Substitutions in a minibinder against a Campylobacter bacteriophage CI repressor

The binder covers an exposed strand edge, a neighbouring helix and a hydrophobic patch bordered by charged residues on the bacteriophage CI repressor protein from Campylobacter sp. FOBRC14. The 68-residue minibinder pairs its first strand with that edge, rests its second strand against the helix and lays its first helix across the patch.

Target sequence: MTKKEFDDTLKRLSLSRQEFCKITGLAYSTVSNWNDEKLPLPSWVDSWLVNYERSSSYDEIKRQILKIECPKNSIILSMADTNEHIIVEKKEPKVGDKVVVMNDAQMSVKEYPAKGEIIGVVVQILKK

Starting binder sequence: SEEEVDRAIDLLIDLLEAALRRGIPVFIYAVLVIGGRRIEEFVMGSRREQRRFLRRLRRIRRRRRARR

The predicted pose of the binder on its target:
Amino acid sequence: MTKKEFDDTLKRLSLSRQEFCKITGLAYSTVSNWNDEKLPLPSWVDSWLVNYERSSSYDEIKRQILKIECPKNSIILSMADTNEHIIVEKKEPKVGDKVVVMNDAQMSVKEYPAKGEIIGVVVQILKK
Amino acid sequence: SEEEVDRAIDLLIDLLEAALRRGIPVFIYAVLVIGGRRIEEFVMGSRREQRRFLRRLRRIRRRRRARR
């Protein structure tokens, strides 16, 4: 995402740079210093803005998740840029398991063995 | 089971710590049943919400470990 695309997206969303900083927890100077040549925007910013655009559907996402009969002591993750909810457990992965992995500024589902920080094993995938 | 609760708490702490360290927004719905109490938490990817929930989970884990 370029700096121009970022600024244009904020305008389209009626979101000020100050509000973006408040919500994300970034310092205003950090955002102001981004430039395409020497300090490009972090890769997560694009997916964050996609999720924010869907924030008018925050209550819709919550309704979808609450329709799921969530098992006791379970975690449902909703990925901002996918049409899936996933149920995740902390357990030892086996070859072929789907796992939640964090690499740099990206969280994704990959098949074990996978590179990156493995957070947990996906035990169920649900469409939104 | 108490073991399932502890695994769920550990998973959430690991997830939130990794997400905060990396600046990754996560959308989490968590259901914990502790001593017959149902705890439901919805986190919408804000760092403030992530930190708040992380602090709460750490308190719960500390309390549970002290009772053993």

All structures and binding changes here come from computation, with nothing measured experimentally. Each variant alters the parent sequence, meaning the best binder so far.

1. What happens with Ala8Arg, where the binder's first helix touches target Asn73? Prediction: The substitution is predicted to weaken binding greatly. No reliable complex emerges, so the reason is uncertain, but a long, charged side chain probably fits poorly in alanine's space.

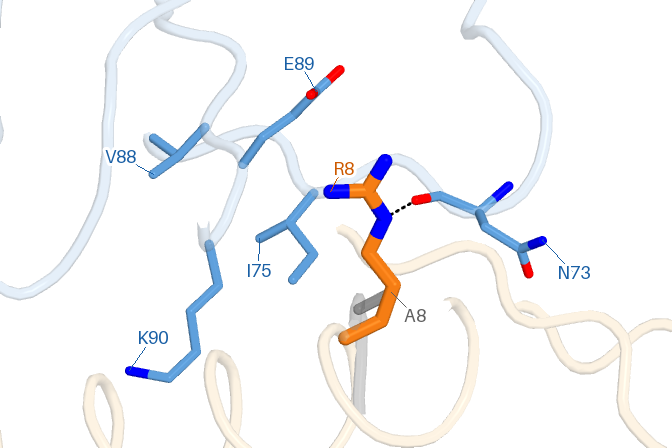
Ala8Arg is shown with the old side chain gray, the new one orange and target residues, including Asn73 and Ile75, blue. Here and below, any dashes link polar atoms that lie close in one sampled model; the discussion ignores those that don't recur across predictions.

2. In the same helix, Val5 touches target Asn73 and Leu12 touches target Ile75. What does Val5Lys/Leu12His do? Prediction: Binding is predicted to diminish sharply, and the binder cannot be placed with confidence. Polar replacements may spoil the helix's hydrophobic face, though either could be responsible.

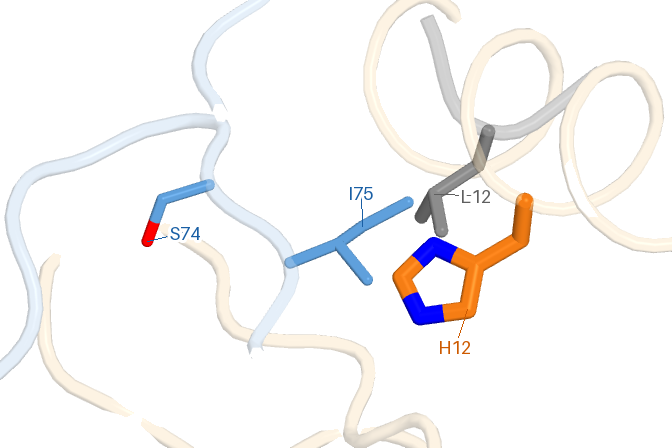
Leu12His is shown beside target Ser74 and Ile75.

3. Binder loop residue Ile24 meets target Met102, Ala105 and Gln106, while Arg47 in the second helix meets target Gly25. How does Ile24Leu/Arg47Ala fare? Prediction: The pair is predicted to weaken binding. The bound arrangement becomes uncertain, leaving open whether altered branching or the shortened side chain matters more.

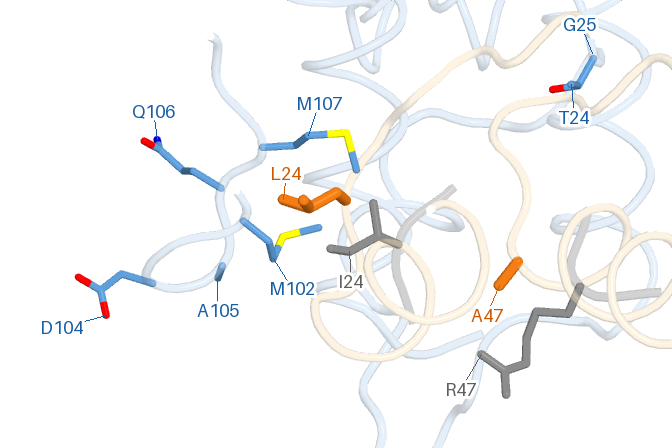
Ile24Leu/Arg47Ala is shown with target residues including Gly25, Met102 and Gln106.

4. Val33, in the binder's first strand, lies against target Lys72 and makes a backbone hydrogen bond to target Asn73. What follows from Val33Arg? Prediction: Predicted binding is essentially unchanged, and the parent sequence stays. Arginine keeps both contacts despite bringing a like charge near the lysine, suggesting a tolerant position.

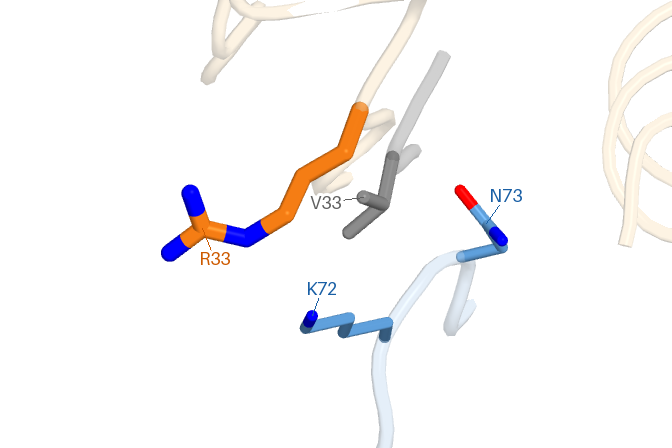
Val33Arg is shown beside target Lys72 and Asn73.

5. Along that strand, Phe27 pairs its backbone with target Ser78, while Val31 pairs with target Asn73 and Ser74 and touches Cys70. What does Phe27Pro/Val31Ser do? Prediction: It is predicted to diminish binding, with no dependable placement of the binder. Proline lacks an amide hydrogen and may disrupt strand pairing, but its effect cannot be separated from serine's.

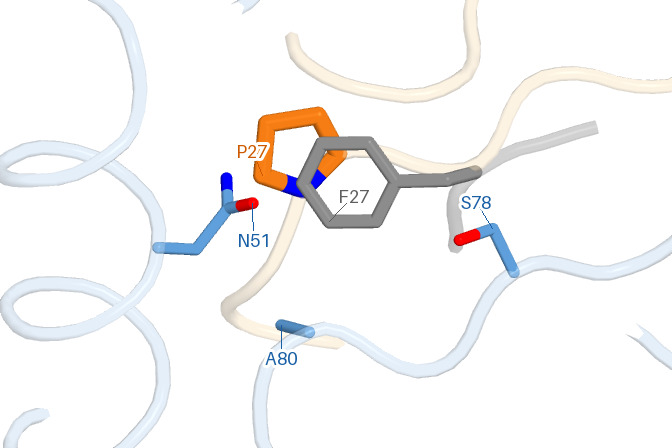
Phe27Pro is overlaid on the earlier design's pose near target Asn51, Ser78 and Ala80.

6. What about Val31Asn alone, replacing the valine that touches target Cys70 and pairs with target Asn73 and Ser74? Prediction: This is predicted to strengthen binding greatly, and the variant becomes the parent sequence. The backbone bonds persist without the Cys70 contact. Binder Leu32 now touches target Asn73 as binder Ala8 leaves it, and binder Leu11 loses target Ile119. A polar side chain may suit this end of the strand, although the contacts do not explain so large a gain.

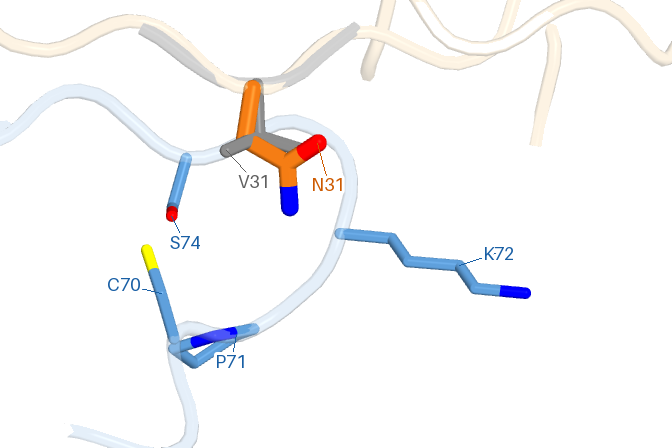
Val31Asn is shown with target Cys70, Pro71, Lys72 and Ser74.

7. Binder Phe27 now touches target Tyr58 and Ser78, and Phe42 in the second strand covers target Lys62, Ile65 and Leu66. How does Phe27Leu/Phe42Tyr compare? Prediction: Binding is predicted to weaken. Leucine holds target Ser78 and trades Tyr58 for Ile61, while the new tyrosine makes no lasting contact. Lost packing on the target helix is a plausible cause, though neither substitution is isolated.

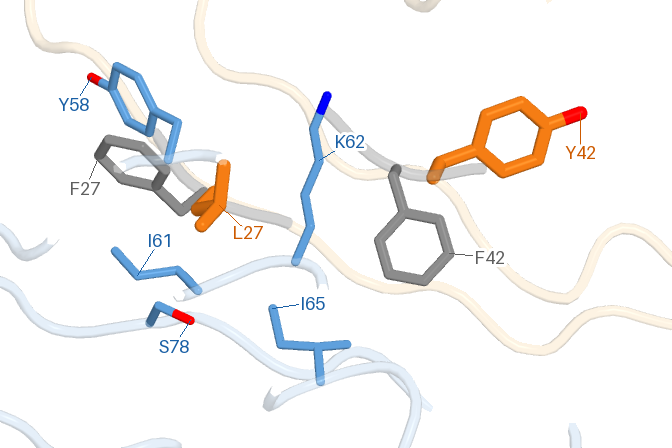
Phe27Leu/Phe42Tyr is shown near target Tyr58, Ile65 and Ser78, with the old binder overlaid on the new pose.

8. Met44, in the binder's second strand, touches target Tyr58 and Ile61, with a backbone hydrogen bond to the tyrosine. What does Met44Trp change? Prediction: It is predicted to leave binding about the same and is not kept. Tryptophan also reaches target Lys62 and Ile65 but loses the hydrogen bond, so gains and losses may cancel.

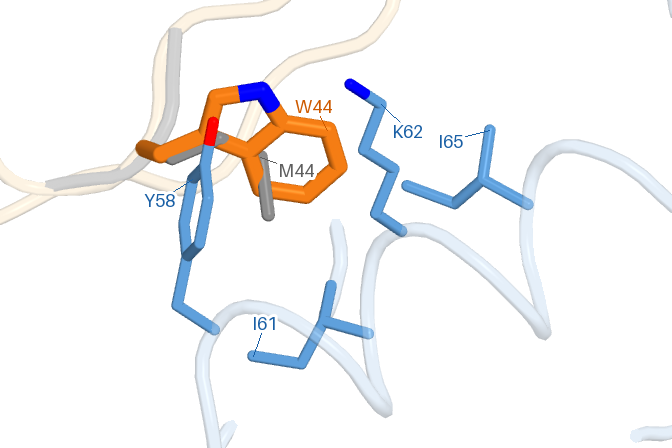
Met44Trp is shown near target Tyr58, Ile61, Lys62 and Ile65, with the old binder overlaid on the new pose.

9. Ala18, in the binder's first helix, rests on target Met102. What is the effect of Ala18Tyr? Prediction: The substitution is predicted to diminish binding. Tyrosine adds contact with target Met107 and a hydrogen bond to the target Asp104 backbone. However, binder Arg21 loses its salt bridge to target Glu117, and binder Ala19 and Arg22 leave target Met102, suggesting that the ring displaces useful neighbours.

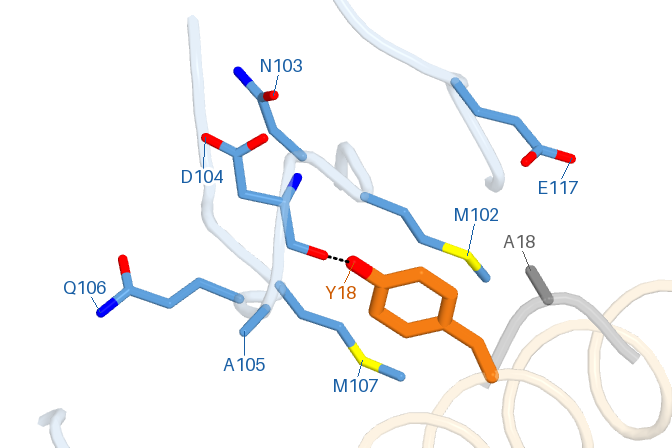
Ala18Tyr is shown with target residues including Met102, Asp104, Met107 and Glu117.

10. In that helix, Leu15 contacts target Met102 and Ile119, while Arg22 touches target Met102 and Asn103 and forms salt bridges with Asp104 and Glu117. How does Leu15Phe/Arg22Leu fare? Prediction: Much weaker binding is predicted, without a trustworthy bound structure. Crowding by the ring, loss of the charge pairs or both could be responsible.

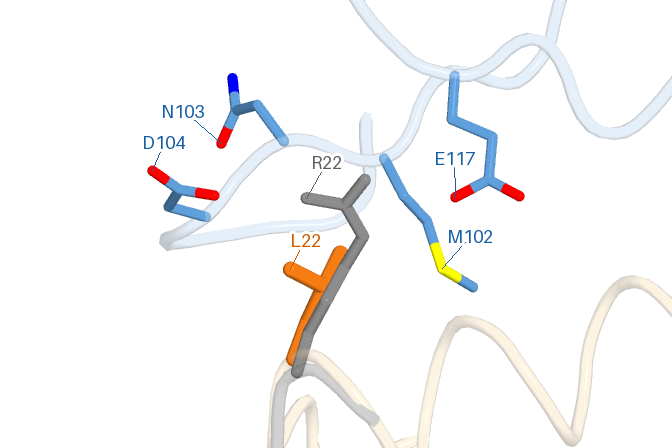
Arg22Leu is overlaid on the earlier design's pose near target Met102, Asn103, Asp104 and Glu117.

11. Arg7, in the binder's first helix, only grazes target Lys90. What does Arg7Thr do? Prediction: It is predicted to weaken binding. Threonine settles against the lysine, but binder Val5 and Leu32 lose target Asn73, and binder Ala19 loses target Met102. Threonine is less suited to helices and may shift how this one sits.

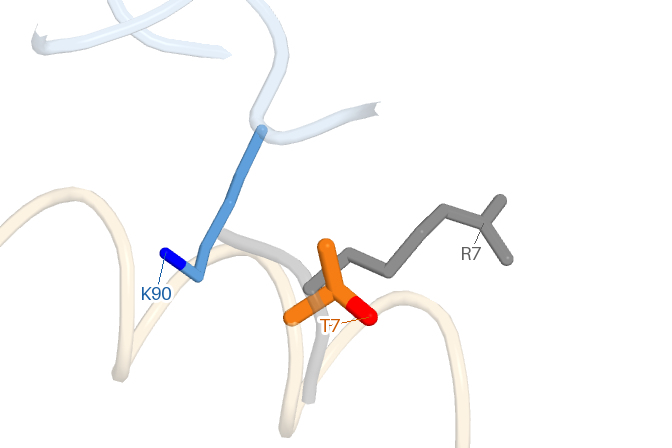
Arg7Thr is shown beside target Lys90.

12. Binder Val33 touches target Lys72 and bonds to Asn73, whereas binder loop residue Ser46 has no consistent partner. What follows from Val33Asp/Ser46Glu? Prediction: The pair is predicted to boost binding and joins Val31Asn in the parent sequence. Aspartate keeps the backbone bond but loses the lysine contact, glutamate finds no stable partner, and binder Arg22 gains packing against target Glu117. Added negative charge may complement the target's lysines, but no new salt bridge appears and neither substitution can take sole credit.

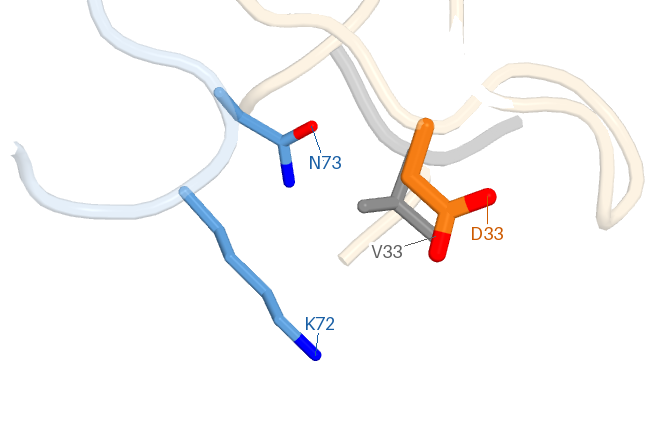
Val33Asp is shown beside target Lys72 and Asn73.

13. Tyr29, in the binder's first strand, lies against target Ile65, Cys70 and Ile76. How does Tyr29Ile compare? Prediction: Binding is predicted to diminish. Isoleucine keeps backbone pairing with target Ile76 but no longer packs against it. The ring's reach probably matters more than the contacts binder Asn31 gains with target Cys70 and Pro71.

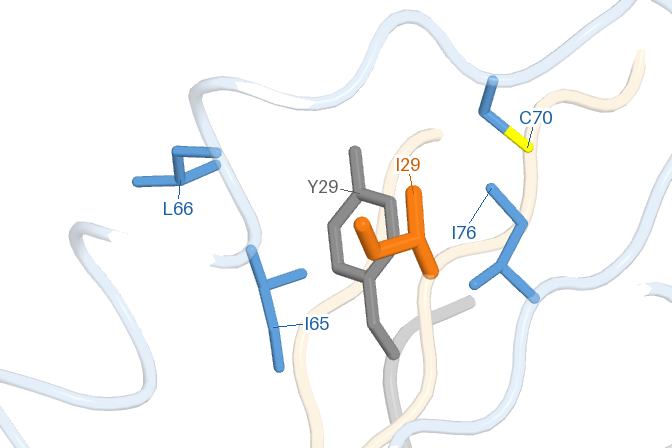
Tyr29Ile is shown with target Ile65, Leu66, Cys70 and Ile76.

14. Binder Ala8 now sits against target Ile75. What happens with Ala8Val? Prediction: Valine is predicted to weaken binding. It touches target Asn73 instead, and binder Leu32 loses its own contact there. Together with the arginine result, this suggests that the helix needs a small residue here.

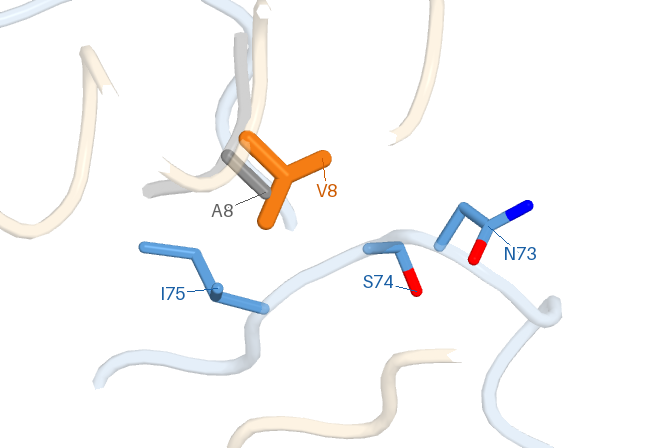
Ala8Val is shown with target Asn73, Ser74 and Ile75.

15. What does the combination Ala8Val/Tyr29Ile do, replacing the alanine on target Ile75 and the tyrosine on target Ile65, Cys70 and Ile76? Prediction: Together they are predicted to diminish binding. These positions again lose their packing against target Ile75 and Ile76, and binder Val5 also leaves target Asn73. Neither substitution appears to compensate for the other.

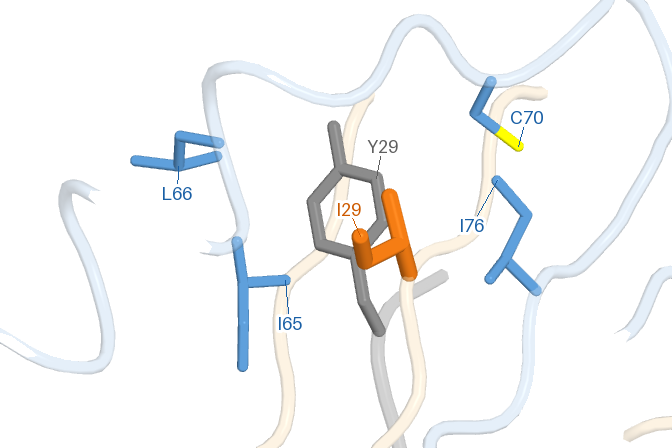
Tyr29Ile is shown amid target Ile65, Leu66, Cys70 and Ile76.

16. Binder Met44 now contacts target Tyr58 and Lys62. What is the effect of Met44Asn? Prediction: Weaker binding is predicted. Asparagine reaches only the tyrosine, and binder Phe42 loses target Leu66. Since tryptophan is tolerated, this site probably prefers a large, mostly nonpolar side chain.

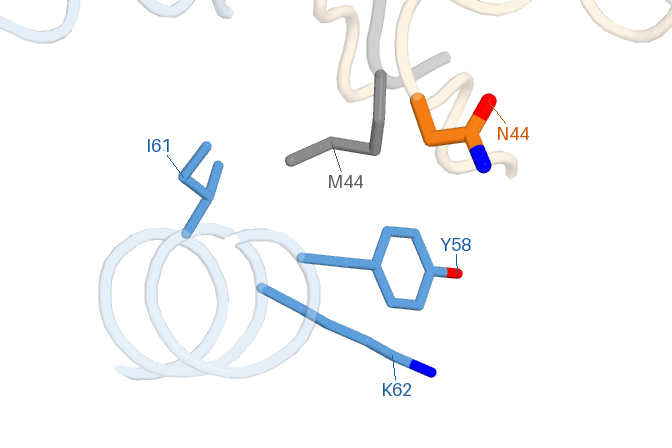
Met44Asn is shown with target Tyr58, Ile61 and Lys62.

17. How does Leu15Asp fare, where the binder's first helix meets target Met102 and Ile119? Prediction: It is predicted to weaken binding severely, and no convincing complex forms. Burying a carboxylate against hydrophobic residues is the likely cost.

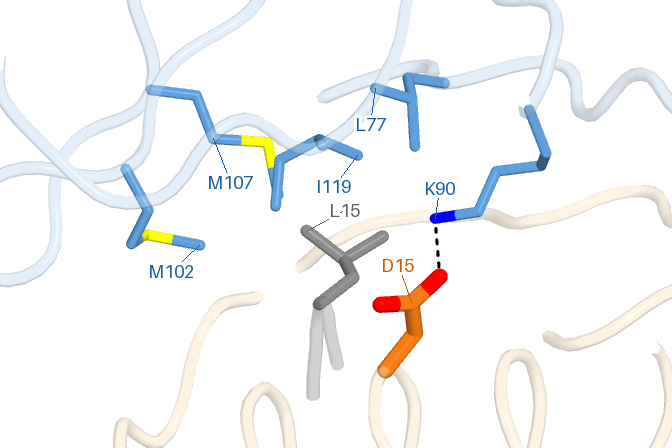
Leu15Asp is shown with target residues including Leu77, Met102 and Ile119.

The best design carries Val31Asn/Val33Asp/Ser46Glu and is predicted to bind far more strongly than the starting binder, with a confidently modelled interface.

Final binder sequence: SEEEVDRAIDLLIDLLEAALRRGIPVFIYANLDIGGRRIEEFVMGERREQRRFLRRLRRIRRRRRARR

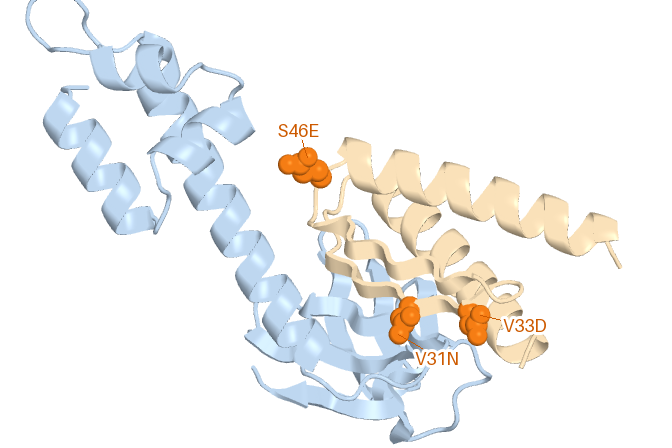
The final complex is shown with the target pale blue, the binder pale orange and side chains that differ from the start as orange spheres.

Against this target, the predictions favor a strand whose backbone pairs with target Ser78, Ile76, Ser74 and Asn73 through binder positions 27, 29 and 31. Tyrosine suits position 29, and asparagine at 31 gives the largest predicted gain. Acidic residues at 33 and 46 are favored as a pair. Large hydrophobic side chains at binder positions 42 and 44 cover the target helix.

On the binder's first helix, the predictions favor alanine at 8 and 18, with leucines at 11, 12 and 15 covering the hydrophobic patch. Around its rim, binder Asp14 pairs with target Lys90, and binder Arg21 and Arg22 with target Glu117. The predictions argue against bulk at binder positions 8 and 18, negative charge at 15, threonine at 7, a short polar residue at 44 and, less certainly, proline in the pairing strand.